# Tuning a minibinder for NAD(P)H-quinone oxidoreductase subunit I

The target is NAD(P)H-quinone oxidoreductase subunit I (annotated as chloroplastic) from Thermodesulfobacteriota.

Target sequence: MAKKLLKELLIDRARCKGCGICVHFCPKDVLVLDEEDKAAAMSLKDCIACGMCELYCPDLAIEVVAEDAPRAAGAAPETCETAGSAS

Starting binder sequence: SRAFRRRMERMVERMEARFGREAPELMALFREMVERWIALVERERPESARDRMFLLAEPLMKWRERAEERGISIEKIRGFHRDMMYRIMDILHQ

Computed backbone of the complex, before any changes:
Amino acid sequence: MAKKLLKELLIDRARCKGCGICVHFCPKDVLVLDEEDKAAAMSLKDCIACGMCELYCPDLAIEVVAEDAPRAAGAAPETCETAGSAS
Amino acid sequence: SRAFRRRMERMVERMEARFGREAPELMALFREMVERWIALVERERPESARDRMFLLAEPLMKWRERAEERGISIEKIRGFHRDMMYRIMDILHQ
């Protein structure tokens, strides 16, 4: 199974309705509901970038950005292949 | 088990009423997704609602991927996805 590194965890507070699904299912307890019942990250270092919070959020309030070597705009040719040594 | 199946059938009927004319391909893929989810639940026999929801992850991801591969507009996919998740949450909350 390929391992991913978290680059950023984005939570849109205006979209979040405080349902608690992401908190309940996070295996590393990264997320909490704050005093306003909005999802908030408590410890990003523990995140394994599994993406379940993003996938399950009914309000599309969460984005998990995970990459090993992101070069989307100025990508060198070496970053687009998966057959050789990916980096 | 019978109650879960009946609730899933009701959800499929409501989704068809809302999206059947506008998005027949999304409905077909959704029915396949629901069949996969039920099959996984019957095989794994999860003891909790949380474990049952965990089994949804793969079917949902494939539904999204197949919808995008067919060129269905992103607006339609997002609308369908949102309505589906709200209905699933209602079932889970019960």
């Amino acid at each position: 199974m390929a391992k991913k590194l978290l680059k950023e965890l984005l939570i849109d507070r205006a979209r979040c309705k405080g349902c608690g699904i992401c908190v309940h299912f996070c295996p590393k307890d990264v997320l909490v509901l704050d005093e306003e019942d909005k999802a908030a990250a408590m410890s990003l270092k523990d995140c394994i970038a599994c993406g379940m919070c993003e996938l399950y959020c009914p309000d599309l309030a969460i984005e998990v950005v995970a990459e090993d070597a992101p070069r989307a705009a100025g990508a060198a040719p070496e970053t687009c292949e998966t057959a050789g040594s990916a980096s | 088990s019978r109650a879960f199946r009946r609730r899933m059938e009701r959800m499929v009927e409501r989704m068809e009423a809302r999206f059947g004319r506008e998005a027949p391909e999304l409905m077909a893929l959704f029915r396949e997704m629901v069949e996969r989810w039920i099959a996984l639940v019957e095989r794994e026999r999860p003891e909790s609602a949380r474990d049952r929801m965990f089994l949804l992850a793969e079917p949902l991801m494939k539904w999204r991927e197949r919808a995008e591969e067919r060129g269905i507009s992103i607006e339609k996919i997002r609308g369908f996805h949102r309505d589906m998740m709200y209905r699933i949450m209602d079932i889970l909350h019960q």

Every structure here is computed rather than measured, as is every verdict on whether a change helps, hurts or preserves binding.

## Ala57 to Met and Leu60 to Met

In the binder's third helix, Ala57 touches target Met52, and Leu60 touches target Leu55. How does methionine at both positions compare with the starting design?

It is predicted to do better and becomes the template, the design that later substitutions build on. Met57 reaches target Gly51, Met52, Leu55 and Tyr56, with a backbone hydrogen bond to Tyr56, while Met60 spans target Leu55 and Tyr56. Long, flexible side chains probably cover this hydrophobic patch more fully.

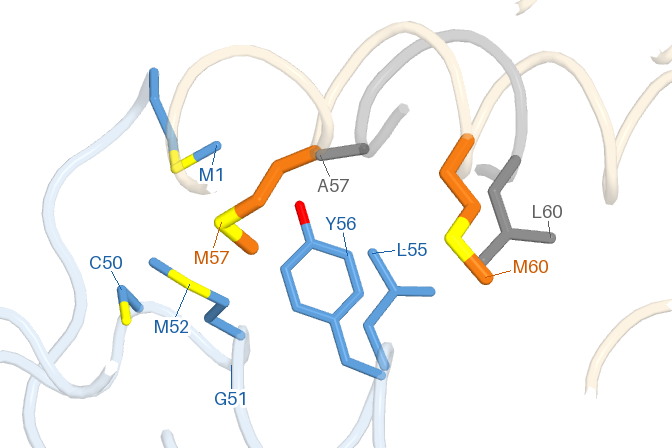
Ala57 to Met and Leu60 to Met near target Met52, Leu55 and Tyr56, with old side chains gray, new ones orange and target residues blue. Dashes in these pictures mark polar contacts in a single prediction; the description keeps to bonds found in a majority of the models.

## Phe54 to Glu, Arg78 to Lys and Arg82 to His

The binder's Phe54 rests on target Met52. In its fourth helix, Arg78 touches target Leu60, and Arg82 meets target Pro58 and forms a salt bridge with Asp59. Do these substitutions compromise recognition?

Yes, predicted recognition suffers. His82 offers target Asp59 only a hydrogen bond, and Glu54 puts a charge against the greasy target Met52. Either could explain the loss.

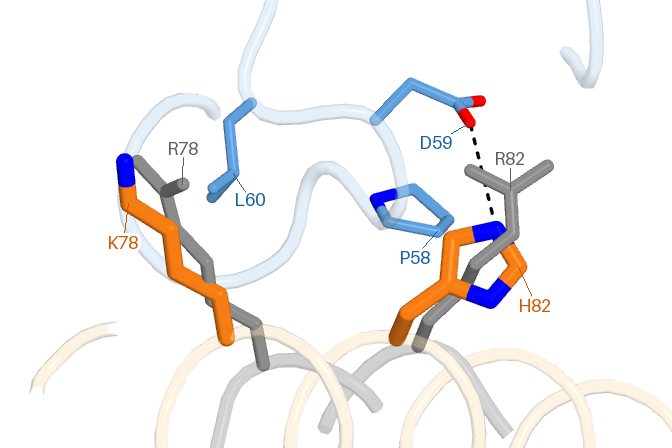
Arg82 to His and Arg78 to Lys beside target Pro58, Asp59 and Leu60.

## Met53 to Leu and Phe54 to Pro

Met53, in the third helix, contacts target Phe25 and Tyr56, and Phe54 contacts target Met52. Does this candidate outperform the template?

No, it is expected to underperform. Leu53 keeps only target Phe25, Pro54 hardly reaches target Met52, and the binder's Arg50 loses its hold. Proline lacks the amide hydrogen a helix needs, so local distortion is plausible.

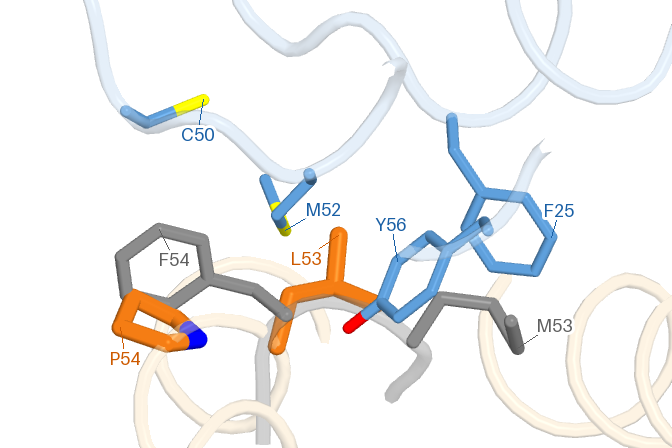
Met53 to Leu and Phe54 to Pro with target Phe25, Met52 and Tyr56.

## Arg2 to Pro, Glu9 to Arg and Trp63 to Phe

Arg2 and Glu9 in the binder's first helix, and Trp63 in its third, make no steady target contact. Is replacing them a gain, a loss or neutral?

A large predicted gain, and this becomes the template. The new residues also stay off the target, but binder Arg64 now engages target Leu55 and binder His81 meets target Leu60, while binder Tyr86 and Leu92 lose some contact. The helices may settle differently, though no single substitution can be credited.

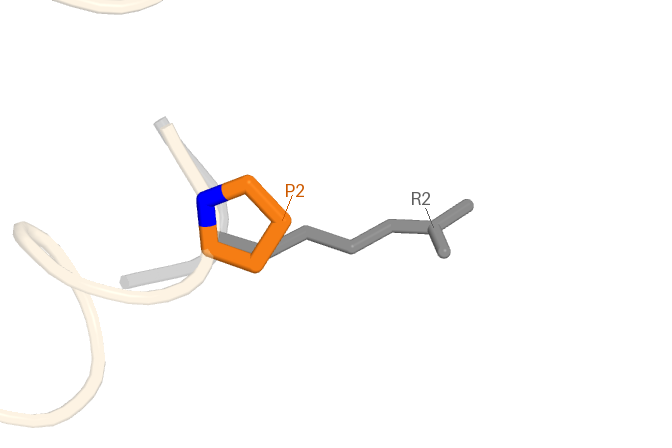
Arg2 to Pro, with the old binder laid onto the new pose and no target residue close enough to draw.

## Arg64 to Tyr, Met85 to Phe and Leu92 to Asn

The binder's Arg64 hydrogen-bonds to the backbone of target Leu55. In the fourth helix, Met85 lies against target Tyr56 and Pro58, and Leu92 grazes target Phe25. Is binding better after these substitutions, or not?

It is predicted to be far worse, and no reliable bound arrangement emerges. Rigid rings may fit poorly where flexible chains sat, but there are no dependable contacts to check.

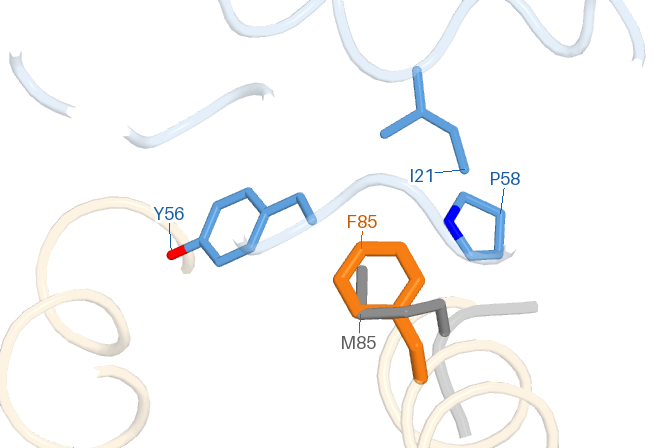
Met85 to Phe with target Ile21, Tyr56 and Pro58.

## Ala49 to Gly and Tyr86 to Phe

Ala49, in the third helix, brushes target Phe25, and Tyr86, in the fourth, leans on target Pro58. Would trimming both be an upgrade?

No, the prediction is a steep downgrade. Phe86 scarcely meets target Pro58, and the binder's His81 and Met85 also lose contacts along that loop. Glycine may loosen its helix, or the missing hydroxyl may alter how the ring sits.

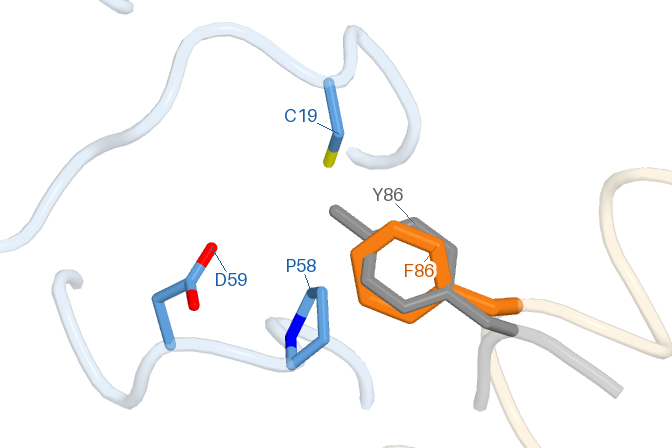
Tyr86 to Phe near target Cys19, Pro58 and Asp59.

## Phe54 to Tyr, Leu56 to Asp and Met89 to Gln

The binder's Phe54 covers target Met52, its Leu56 touches target Tyr56, and its fourth-helix Met89 meets target Ile21 and Phe25. How does this more polar candidate compare with the template?

It is expected to fall far short, and the complex cannot be modelled with confidence. Burying polar groups, especially aspartate, against hydrophobic partners probably costs hydration with little in return.

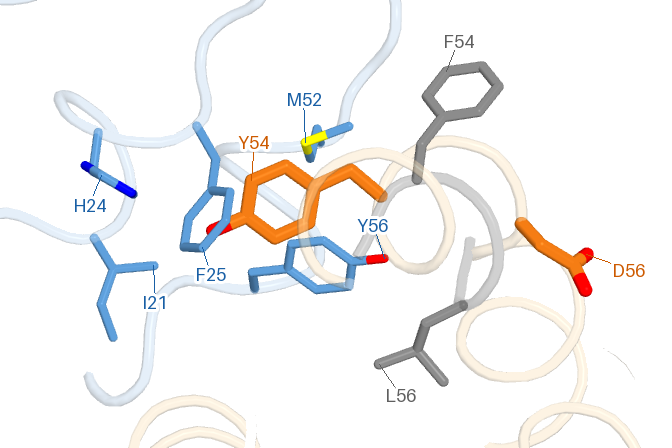
Phe54 to Tyr and Leu56 to Asp, laid onto the earlier design's pose, near target Phe25, Met52 and Tyr56.

## Lys62 to Thr

Lys62 sits in the binder's third helix without a steady target contact. Does threonine compromise recognition?

Yes, modelled recognition declines. Thr62 also stays off the target, and binder Arg50 and His81 actually gain contacts, so the interface does not explain the result. Threonine's branched side chain may suit the helix less well.

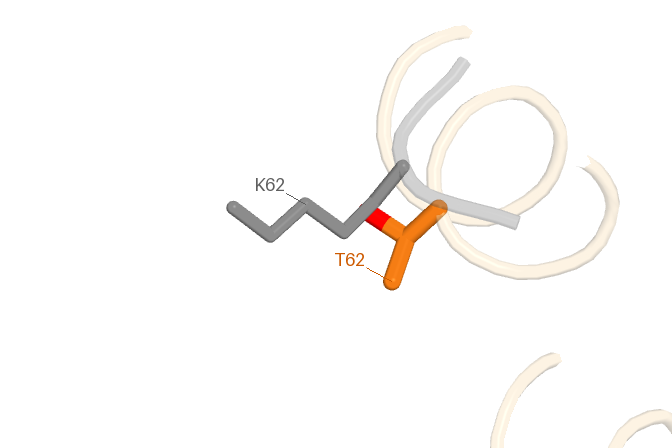
Lys62 to Thr, with no target residue close enough to draw.

## Met53 to Leu, His81 to Asn and Tyr86 to Arg

The binder's Met53 touches target Phe25 and Tyr56. Its fourth-helix His81 hydrogen-bonds to the backbone of target Cys57 and contacts Pro58 and Leu60, while its Tyr86 also meets target Pro58. Does this candidate beat the template?

No, it is predicted to do far worse, with no trustworthy placement on the target. Removing both rings around target Pro58 is a plausible cause, since proline nestles well against aromatic faces.

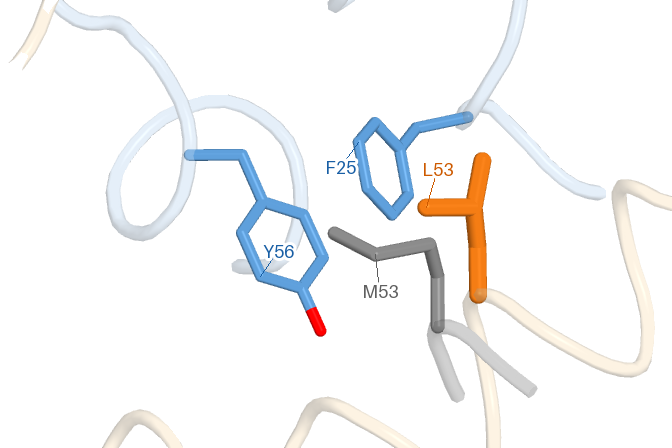
Met53 to Leu beside target Phe25 and Tyr56.

## Arg50 to Tyr and Met61 to Phe

In the third helix, Arg50 hydrogen-bonds to the backbone of target His24 and lies along Phe25, while Met61 touches target Leu55. Are aromatics here a gain, a loss or neutral?

Neutral, by prediction, so the template stays. Tyr50 loses the hydrogen bond but spreads over target Phe25, Pro27 and Met52, and Phe61 keeps target Leu55. Broader packing may offset the lost polar contact.

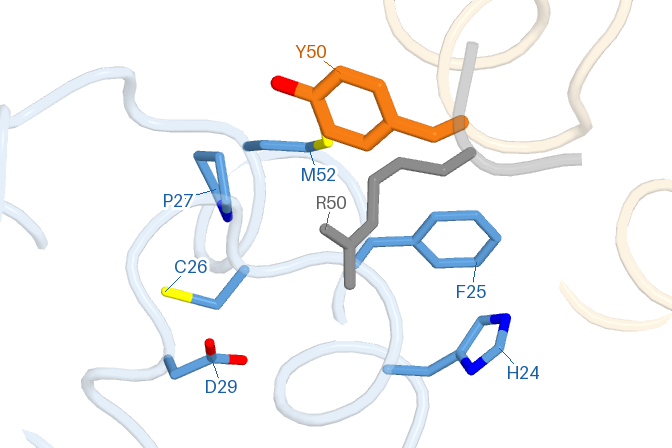
Arg50 to Tyr among target His24, Phe25, Pro27 and Met52.

## Ala49 to Lys and Leu92 to Ala

The binder's Ala49 and Leu92 each just graze target Phe25. Does binding improve with these substitutions, or not?

It is expected to get much worse. Lys49 still only brushes target Phe25 and Ala92 settles against it, while binder Arg64 loses its grip on target Leu55. The binder may shift, though local contacts hardly explain so large a drop.

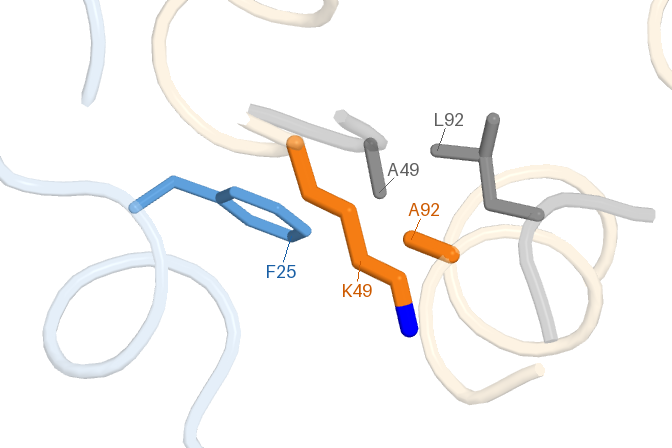
Leu92 to Ala and Ala49 to Lys around target Phe25.

## Ala67 to Leu

Ala67, in the binder's third helix, has no steady contact with the target. Would leucine be an upgrade?

Yes, a predicted upgrade, and it becomes the template. Leu67 makes no steady target contact either, so the interface offers no explanation. The larger hydrophobic side chain may brace the binder's own fold.

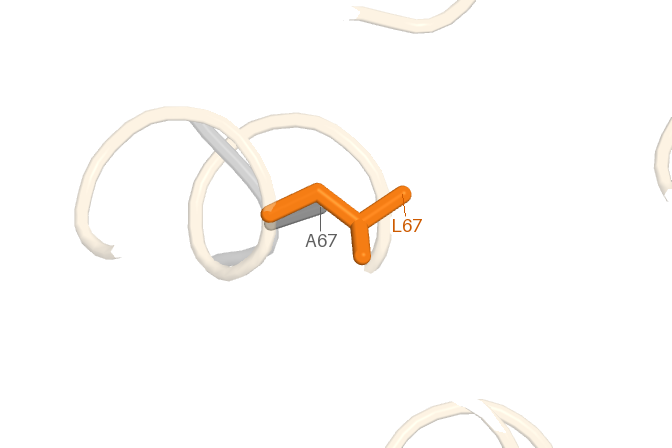
Ala67 to Leu, with no target residue near enough to show.

## Ile74 to Val, Arg78 to Ser and Met89 to Pro

Ile74, in a binder loop, touches target Leu60, as does Arg78, which also sits near the like-charged target Arg15. Binder Met89 contacts target Ile21 and Phe25. How does this candidate measure up?

It is predicted to trail the template. Val74 and Pro89 keep their partners, while Ser78 removes the charge repulsion but hardly reaches target Leu60. Thinner packing or a proline-strained helix could outweigh that relief.

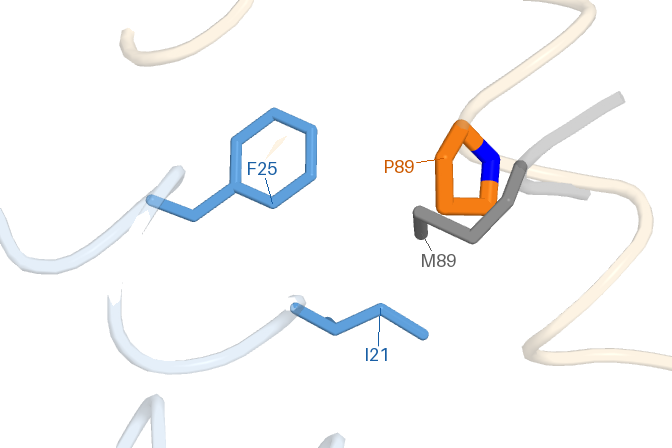
Met89 to Pro with target Ile21 and Phe25.

## His81 to Tyr and Arg82 to Met

The binder's His81 bonds to the backbone of target Cys57, and its Arg82 pairs with target Asp59. Does replacing them compromise recognition?

Yes, severely, according to the prediction. Tyr81 bonds to the backbone of target Leu55 instead, Met82 touches target Cys19 and Pro58 without a salt bridge, and binder Arg50 loses its contacts. These polar links probably help position the whole binder.

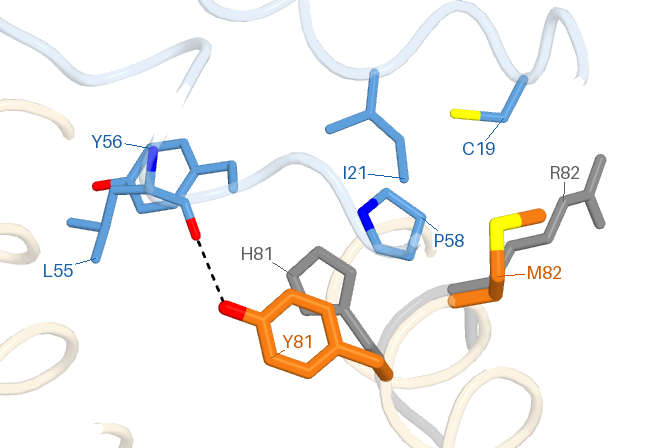
His81 to Tyr and Arg82 to Met near target Cys19, Leu55, Tyr56 and Pro58, with the old binder laid onto the new pose.

## Ile74 to Tyr and His81 to Leu

The binder's Ile74 and His81 both contact target Leu60, with His81 also holding target Cys57 and Pro58. Does this pairing outperform the template?

No, its computed binding is far poorer. Tyr74 keeps target Leu60, but Leu81 only skims target Pro58, and binder Tyr86 slips off that proline. Leucine's side chain cannot hydrogen-bond, which likely contributes.

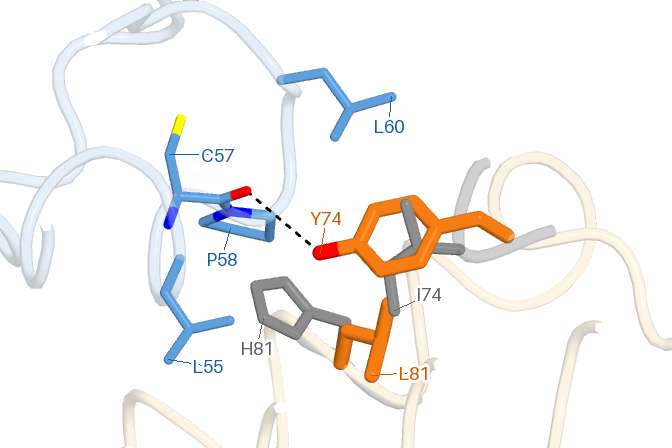
His81 to Leu and Ile74 to Tyr near target Cys57, Pro58 and Leu60, with the old binder laid onto the new pose.

## Arg64 to Phe, His81 to Ala and Arg82 to His

The binder's Arg64 and His81 bond to the target backbone at Leu55 and Cys57, respectively, and its Arg82 pairs with target Asp59. Is this change a gain, a loss or neutral?

A large predicted loss. Phe64 and Ala81 give up those hydrogen bonds, and His82 trades the salt bridge for hydrogen bonds to target Pro58 and Asp59. The replacements apparently cannot anchor this stretch as firmly.

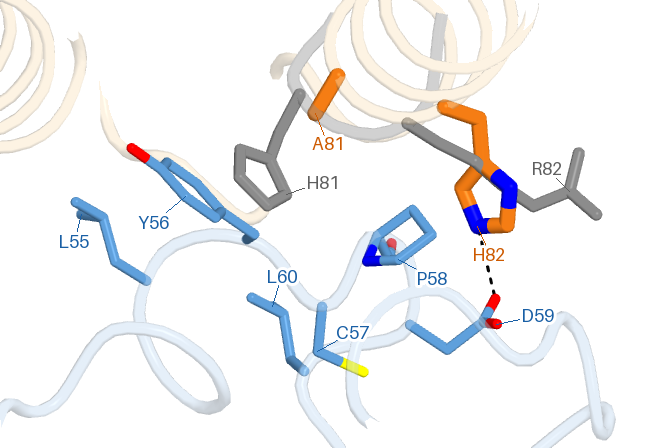
His81 to Ala and Arg82 to His along target Leu55 through Leu60.

## Arg50 to Trp and Met53 to Leu

The binder's Arg50 now bonds to the backbone of target His24 and Cys26, touches Phe25 and pairs with Asp29. Binder Met53 meets target Phe25 and Tyr56. Is binding better after these substitutions, or not?

Predicted binding is about unchanged, and the template stays. Trp50 covers target Phe25, Pro27 and Met52 and bonds to the Phe25 backbone, probably making up for the lost polar links. Leu53 keeps methionine's partners here, suggesting that leucine need not have caused the earlier losses.

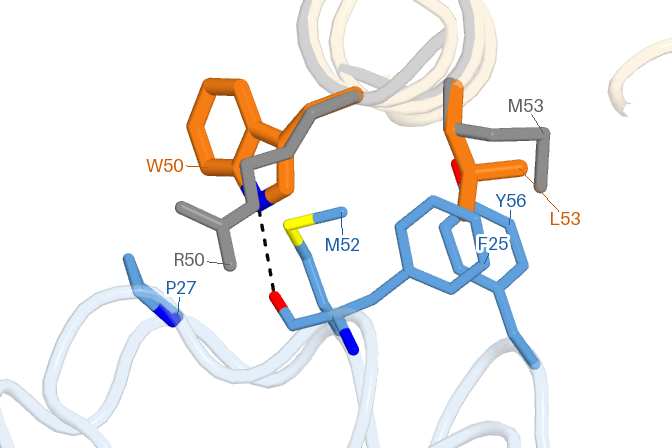
Arg50 to Trp and Met53 to Leu near target Phe25, Pro27, Met52 and Tyr56, with the old binder laid onto the new pose.

## Phe54 to Met

The binder's Phe54 rests against target Met52. Would methionine alone be an upgrade?

No, the prediction is more of a wash, so phenylalanine stays. Met54 keeps the same partner, suggesting that hydrophobic bulk is enough here without a ring.

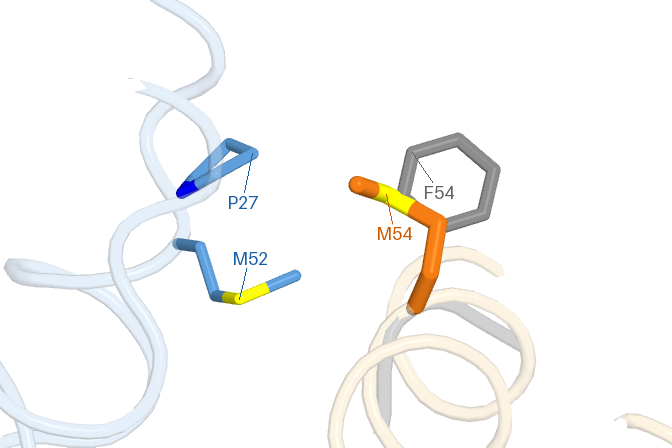
Phe54 to Met beside target Pro27 and Met52.

## Arg50 to Lys and Asp83 to Glu

The binder's Arg50 links to target His24, Phe25, Cys26 and Asp29, while its fourth-helix Asp83 has no steady partner on the target. How does this candidate compare?

It is expected to match the template, which is retained. Lys50 lies against target His24 and Phe25 without the hydrogen bonds or salt bridge, and Glu83 stays off the target. Packing at position 50 seems to matter more than those polar links.

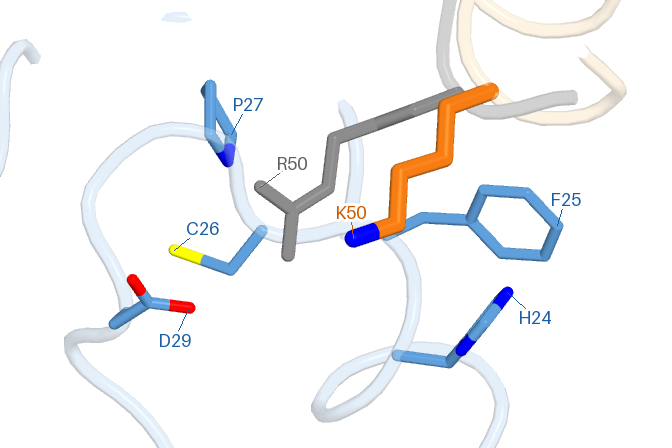
Arg50 to Lys near target His24, Phe25, Cys26 and Asp29.

## What this target wants from a binder

The best design carries Arg2 to Pro, Glu9 to Arg, Ala57 to Met, Leu60 to Met, Trp63 to Phe and Ala67 to Leu. It is predicted to bind far better than the start, with a confidently modelled interface.

Best binder sequence: SPAFRRRMRRMVERMEARFGREAPELMALFREMVERWIALVERERPESARDRMFLLMEPMMKFRERLEERGISIEKIRGFHRDMMYRIMDILHQ

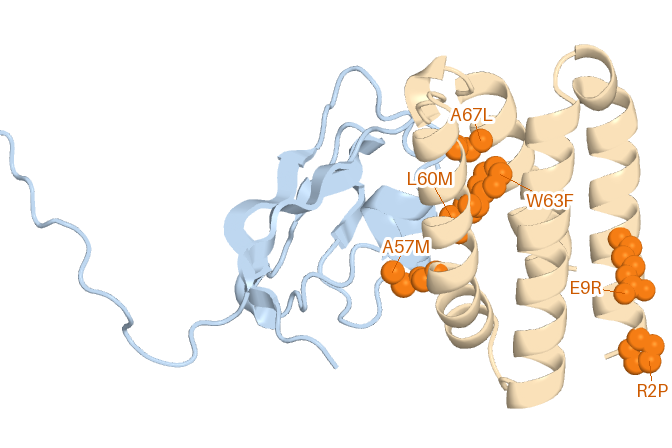
The whole final complex, with the target pale blue, the binder pale orange and side chains that differ from the start as orange spheres.

The predictions favor a hydrophobic face on the binder's third helix, at positions 53, 54, 56, 57, 60 and 61, covering target Phe25, Met52, Leu55 and Tyr56. Methionine suits 57 and 60, position 54 takes phenylalanine or methionine, and position 50 tolerates long or aromatic side chains. Binder Met85, Tyr86 and Met89 extend the packing across target Pro58 and Ile21, while Ile74 and Arg78 cover target Leu60.

They also favor keeping polar anchors: binder Arg64 and His81 for the target backbone at Leu55 and Cys57, and binder Arg82 for target Asp59. Every candidate replacing one of these is predicted to bind worse, though each carries other substitutions too.

With the same caveat, the predictions argue against polar residues on the hydrophobic face, proline within the contacting helices and replacing Ala49 or Tyr86. Positions away from the target deserve attention too, with leucine favored over alanine at 67 and lysine over threonine at 62.